The target is a DUF3783 domain-containing protein from Lachnospiraceae: MKQNGAVYFYNLNSERGRKIRMLCLTLGLKIRVVDRAQYTEAIGAIAGVPGYSLSGETYKGEGFEDEMLILKGFTGGMLDSFLHGFRKMKIQPVALKAVLTEANCGWNSLELHDELVKEHESMHSQTPSEVTDNKETE

The starting binder is a nanobody (VHH): QLQLVESGGGLVQAGGSLRLSCTASGSSRYMGWFRQGPGKEREFVAYIRLSSGRTYYADSVKGRFTISRDNAKNTLYLQMNSLKSEDTAVYYCAAQQSLAEGIYVWGKGTRVTVSS

The site combines a helical surface of the target around Glu115 and Glu119, a strand from Lys97 to Val99, and a loop carrying Thr101, Ala103 and Trp107. Numbering is sequential along each chain and follows no antibody scheme. Every structure and outcome here is computed, and none comes from an assay. Each mutant of the binder is compared with the reference, the best design so far.

## Tyr104Phe

With Tyr104Phe, would you predict a stronger or weaker binder? Stronger, and this mutant becomes the reference. The tyrosine has no steady partner, whereas phenylalanine rests against target Thr101 and Ala103. Removing the hydroxyl probably lets the ring settle on their methyl groups.

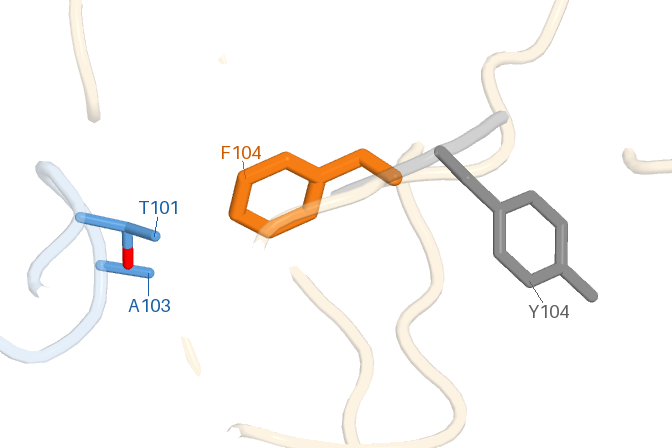
Tyr104Phe, with the old side chain gray, the new one orange, and target Thr101 and Ala103 blue. Here and below, any dashes link polar atoms that lie close in one sampled model; the text goes by what most predictions agree on, which may be fewer bonds.

## Gly102Phe

Does Gly102Phe tighten or loosen the modelled complex? It loosens it. Glycine only grazes target Val99 and Thr101, while phenylalanine reaches Phe74, Thr75, Gly76, Leu79 and Val99. However, binder Phe104 loses its contact with target Ala103, suggesting that the added bulk displaces a useful neighbour.

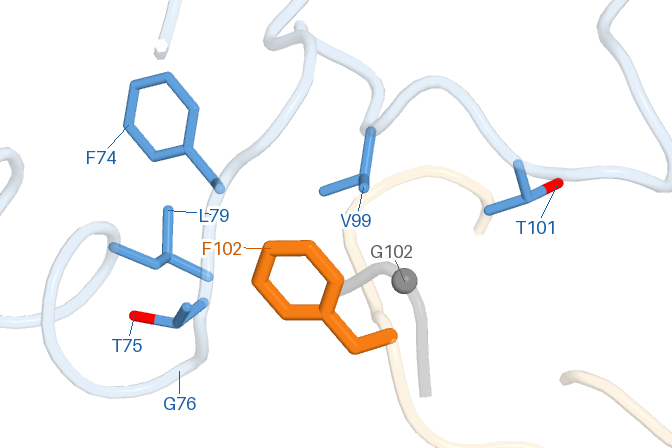
Gly102Phe with target Phe74, Thr75, Gly76, Leu79, Val99 and Thr101.

## Glu101Thr

Is the Glu101Thr mutant predicted to bind less well than the reference? No, better, and the substitution is kept. Both side chains merely brush target Leu79 and Val99, so the contacts do not explain the gain. Removing a charge near these nonpolar residues may help.

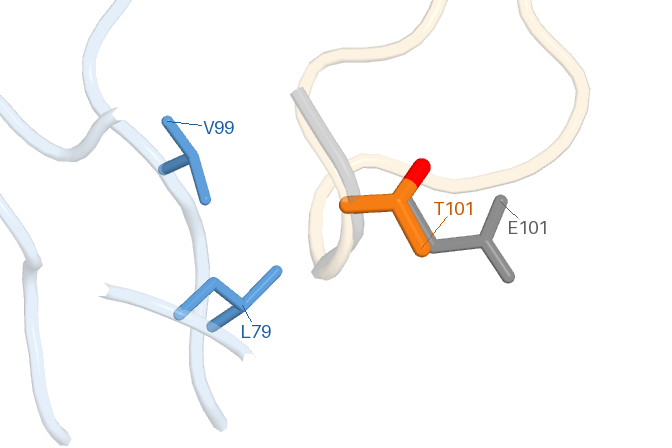
Glu101Thr beside target Leu79 and Val99.

## Ser98Arg + Leu99Asp

Would you expect Ser98Arg + Leu99Asp to give a stronger or weaker binder? Far weaker, in the prediction. In the reference, Ser98 hydrogen-bonds to target Glu119, while Leu99 lies against target Trp107 and Leu116 and uses its backbone to hydrogen-bond with Val99 and Glu119. The mutant cannot be placed reliably. Crowding by arginine or burial of aspartate could each be responsible.

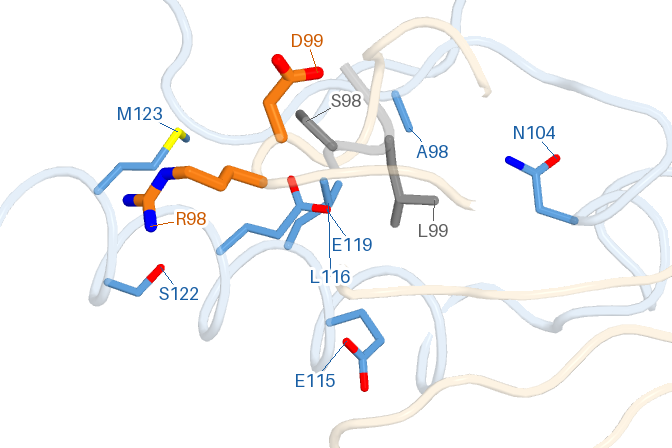
Ser98Arg + Leu99Asp laid onto the reference pose, near target Ala98, Glu115, Leu116 and Glu119.

## Ala100Tyr

In the model, does Ala100Tyr tighten or loosen the complex? It loosens it. Alanine sits at the fringe of target Leu79, Lys97, Ala98, Val99 and Glu119, but tyrosine leans on Lys97 alone. A small side chain seems to fit this space better.

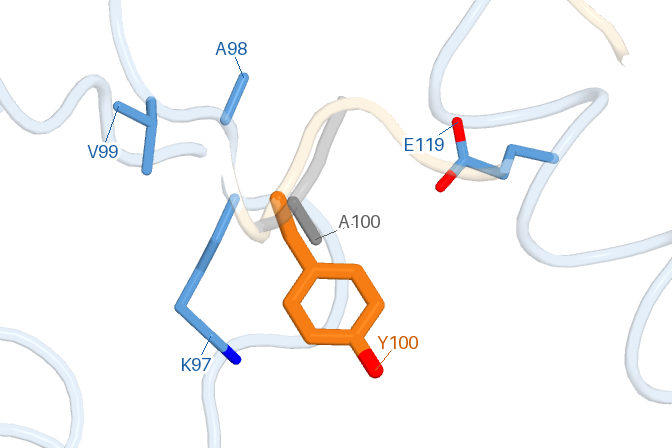
Ala100Tyr with target Lys97, Ala98, Val99 and Glu119.

## Tyr30Lys

Is Tyr30Lys expected to bind less well than the reference? Yes, far less well. Tyrosine lies against target Trp107 and Glu115 and hydrogen-bonds to Glu119, whereas lysine offers only a salt bridge to Glu119. Binder Arg29 also loses target Glu119 and Ser122, although binder Arg49 gains salt bridges to Glu111 and Asp114. The new charge pairs apparently cannot replace the lost packing and hydrogen bonding.

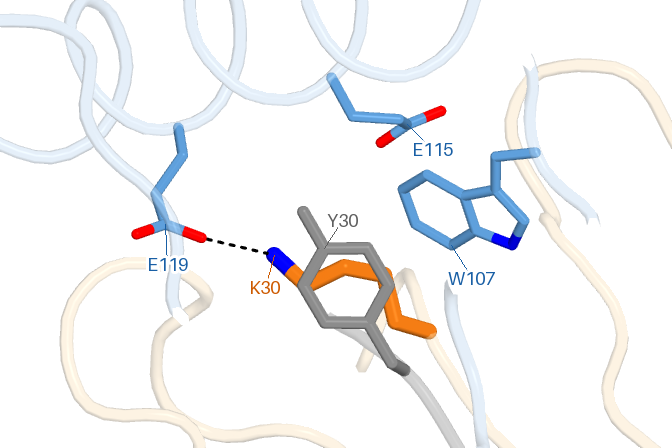
Tyr30Lys with target Trp107, Glu115 and Glu119.

## Leu99Met

Does Leu99Met make the predicted binding stronger or weaker? Weaker. Methionine keeps the backbone hydrogen bonds and the contact with target Trp107, but trades Leu116 for Ala98, Leu112 and Glu115. Branched leucine may fit this hydrophobic spot better than a longer, more flexible chain.

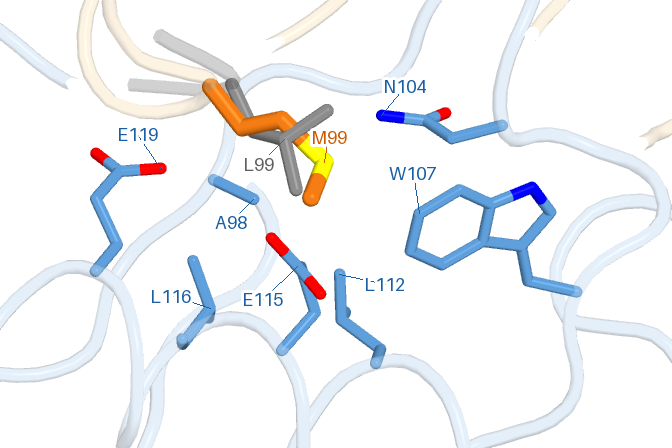
Leu99Met among target Ala98, Trp107, Leu112, Glu115 and Leu116.

## Ser51Tyr

Does Ser51Tyr tighten or loosen the computed complex? Neither; it is about the same, and the reference keeps serine. Serine makes no lasting contact, while tyrosine meets target Lys118. Touching a flexible lysine seems to add little.

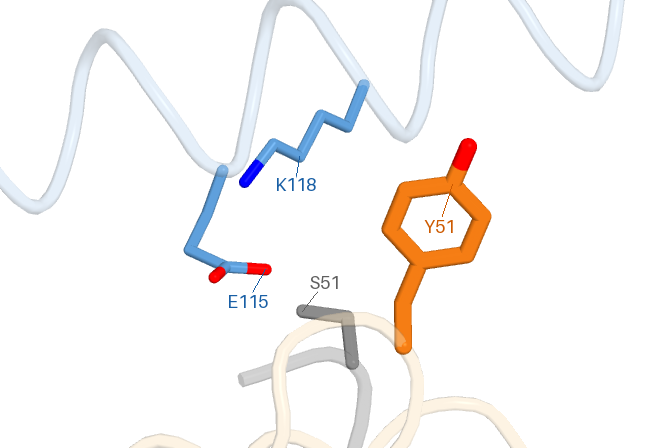
Ser51Tyr near target Glu115 and Lys118.

## Thr101Ile

Does the Thr101Ile mutant bind less well in the model? Yes, less well. Threonine skims target Leu79 and Val99, and isoleucine only Val99. Such faint contacts leave the result unexplained, but extra hydrophobicity is evidently not enough here.

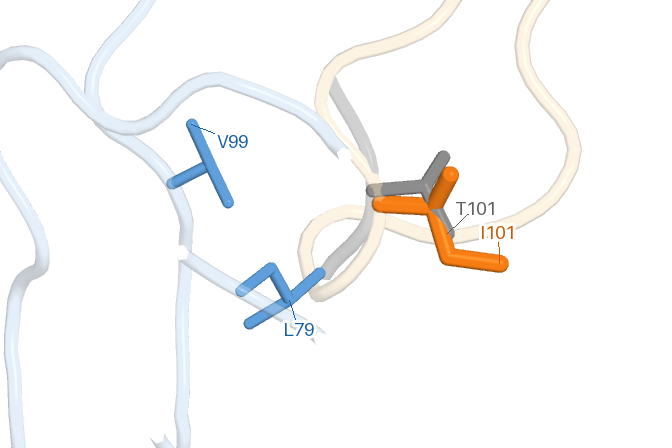
Thr101Ile beside target Leu79 and Val99.

## Tyr30Arg

Would you predict a stronger or weaker binder from Tyr30Arg? Neither; it is comparable, and tyrosine stays. Arginine preserves the packing against target Trp107 and forms salt bridges with Glu115 and Glu119. Binder Arg49 gains a salt bridge to target Asp114, and binder Leu99 a contact with Glu115. Arginine's flat guanidinium group may stand in for the ring in a way that lysine cannot.

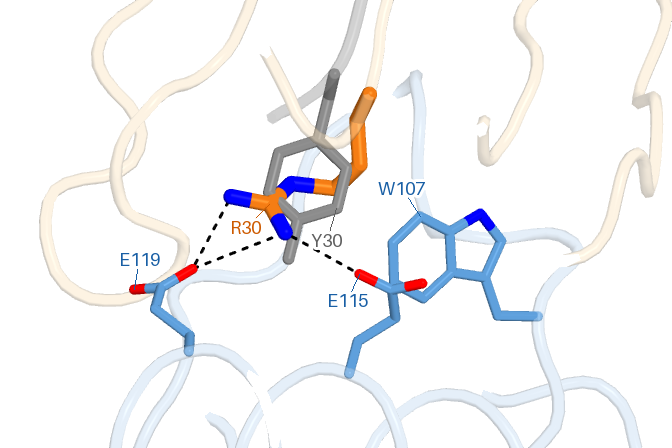
Tyr30Arg with target Trp107, Glu115 and Glu119.

## Arg54Ile + Tyr56Arg

Does Arg54Ile + Tyr56Arg tighten or loosen the modelled complex? It loosens it. Position 54 gives up a salt bridge with target Glu111 and scarcely reaches Glu115. At 56, arginine still meets target Trp107 and adds Gly106. Either the lost charge pair or the lost aromatic ring could account for the decline.

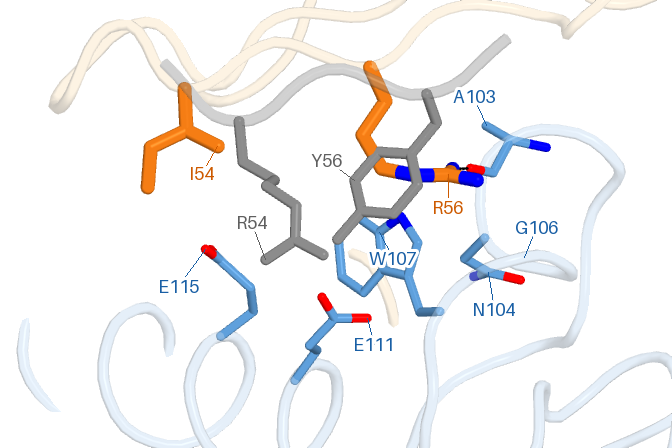
Arg54Ile + Tyr56Arg with target Gly106, Trp107, Glu111 and Glu115.

## Arg49Ile + Gln97Tyr

Is Arg49Ile + Gln97Tyr predicted to bind less well than the reference? No, better, and both substitutions are carried forward. Isoleucine forfeits arginine's salt bridge to target Glu115 but still touches that residue and now meets Trp107. Position 97 remains peripheral, grazing target Glu119 and now Gln126. Nonpolar packing on the tryptophan is a plausible cause, though neither substitution is tested alone.

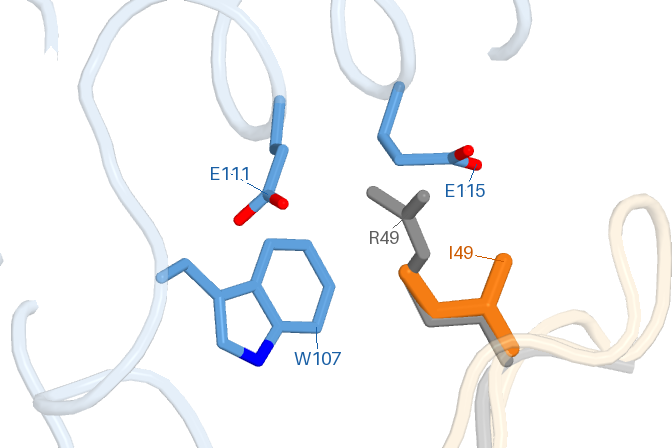
Arg49Ile with target Trp107, Glu111 and Glu115.

## Arg29Lys + Tyr30Arg

With Arg29Lys + Tyr30Arg, is computed binding stronger or weaker? Far weaker. In the reference, Arg29 rests on target Glu119 and hydrogen-bonds to Ser122, while Tyr30 engages target Trp107, Glu115 and Glu119. The model finds no dependable arrangement for the mutant. Tyr30Arg alone is tolerated, which casts suspicion on Arg29Lys or the combination, but that comparison uses an earlier reference.

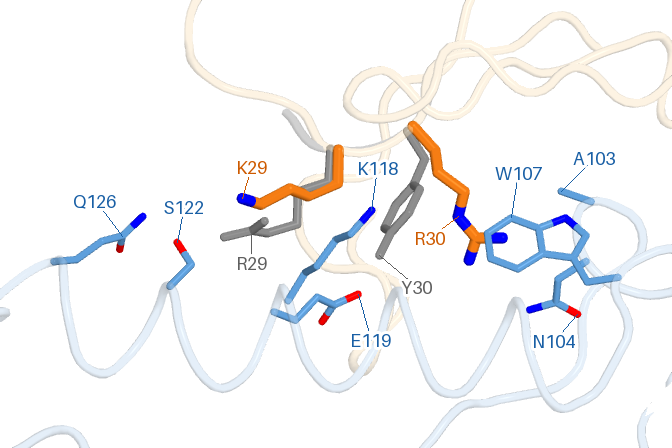
Arg29Lys + Tyr30Arg laid onto the reference pose, near target Trp107, Glu119 and Ser122.

## Phe104Asn

In the model, does Phe104Asn tighten or loosen the complex? It loosens it greatly. The ring's contacts with target Thr101 and Ala103 vanish, and asparagine finds no steady partner. New contacts from binder Phe44 to target Glu102 and binder Leu99 to target Glu119 do not compensate. This patch appears to need a nonpolar partner.

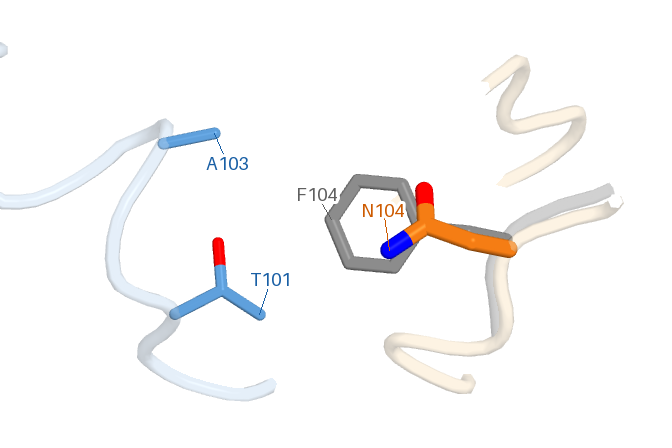
Phe104Asn beside target Thr101 and Ala103.

## Ser51Tyr + Leu99Gly

Is Ser51Tyr + Leu99Gly expected to bind less well than the reference? Yes, far less well, and its placement is uncertain. Ser51 hardly reaches target Glu115 and Lys118, but Leu99 nestles among target Ala98, Trp107 and Leu116. Since Ser51Tyr alone is neutral on an earlier reference, removal of the leucine side chain is the likelier cause.

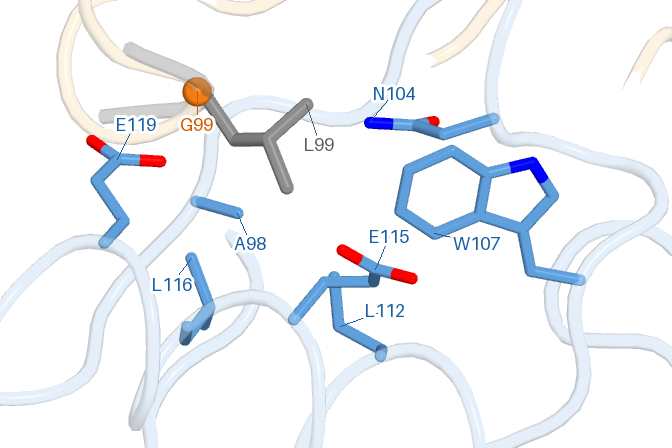
Leu99Gly among target Ala98, Trp107, Leu116 and Glu119.

## Arg29Gly

Would Arg29Gly give a stronger or weaker binder in the prediction? Far weaker. Glycine loses arginine's packing against target Glu119 and its hydrogen bond to Ser122, and binder Tyr30 stops packing against Glu119 too. Arginine probably both grips the helix and helps position its neighbour.

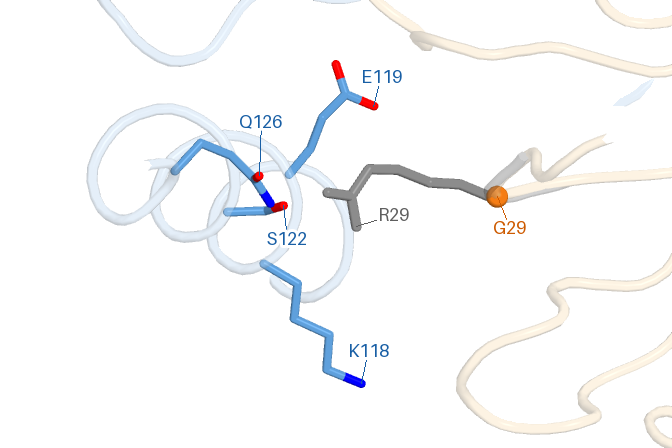
Arg29Gly with target Lys118, Glu119, Ser122 and Gln126.

## What the target wants

The best design carries Arg49Ile + Gln97Tyr + Glu101Thr + Tyr104Phe. It is predicted to bind far better than the start, with a confidently modelled interface.

Its sequence is: QLQLVESGGGLVQAGGSLRLSCTASGSSRYMGWFRQGPGKEREFVAYIILSSGRTYYADSVKGRFTISRDNAKNTLYLQMNSLKSEDTAVYYCAAQYSLATGIFVWGKGTRVTVSS

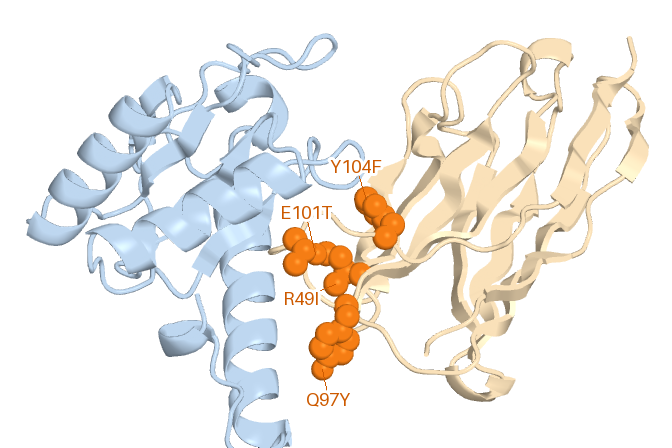
The final complex, with the target pale blue, the binder pale orange, and side chains that differ from the start as orange spheres.

The predictions favor a binder that surrounds target Trp107 with aromatic and aliphatic side chains, here Tyr30, Tyr47, Ile49, Tyr56 and Leu99. Leucine is preferred at 99, where the backbone also pairs with the target strand at Val99. Nonpolar rings at binder positions 104 and 44 cover the target loop from Thr101 to Ala103.

Along the target's helical surface, the predictions favor polar partners: binder Arg29 for Ser122, Ser98 and Tyr30 for Glu119, and Arg54 and Tyr56 for Glu111. Position 30 seems to need a flat group that both packs and donates hydrogen bonds, with arginine matching tyrosine in one background. Threonine is the best residue tried at binder position 101.

The predictions disfavor bulky rings at binder positions 100 and 102, lysine at 30, polar groups at 104, and replacement of Arg29 or Leu99. An added contact or salt bridge is no guarantee of better predicted binding, especially when it costs existing packing.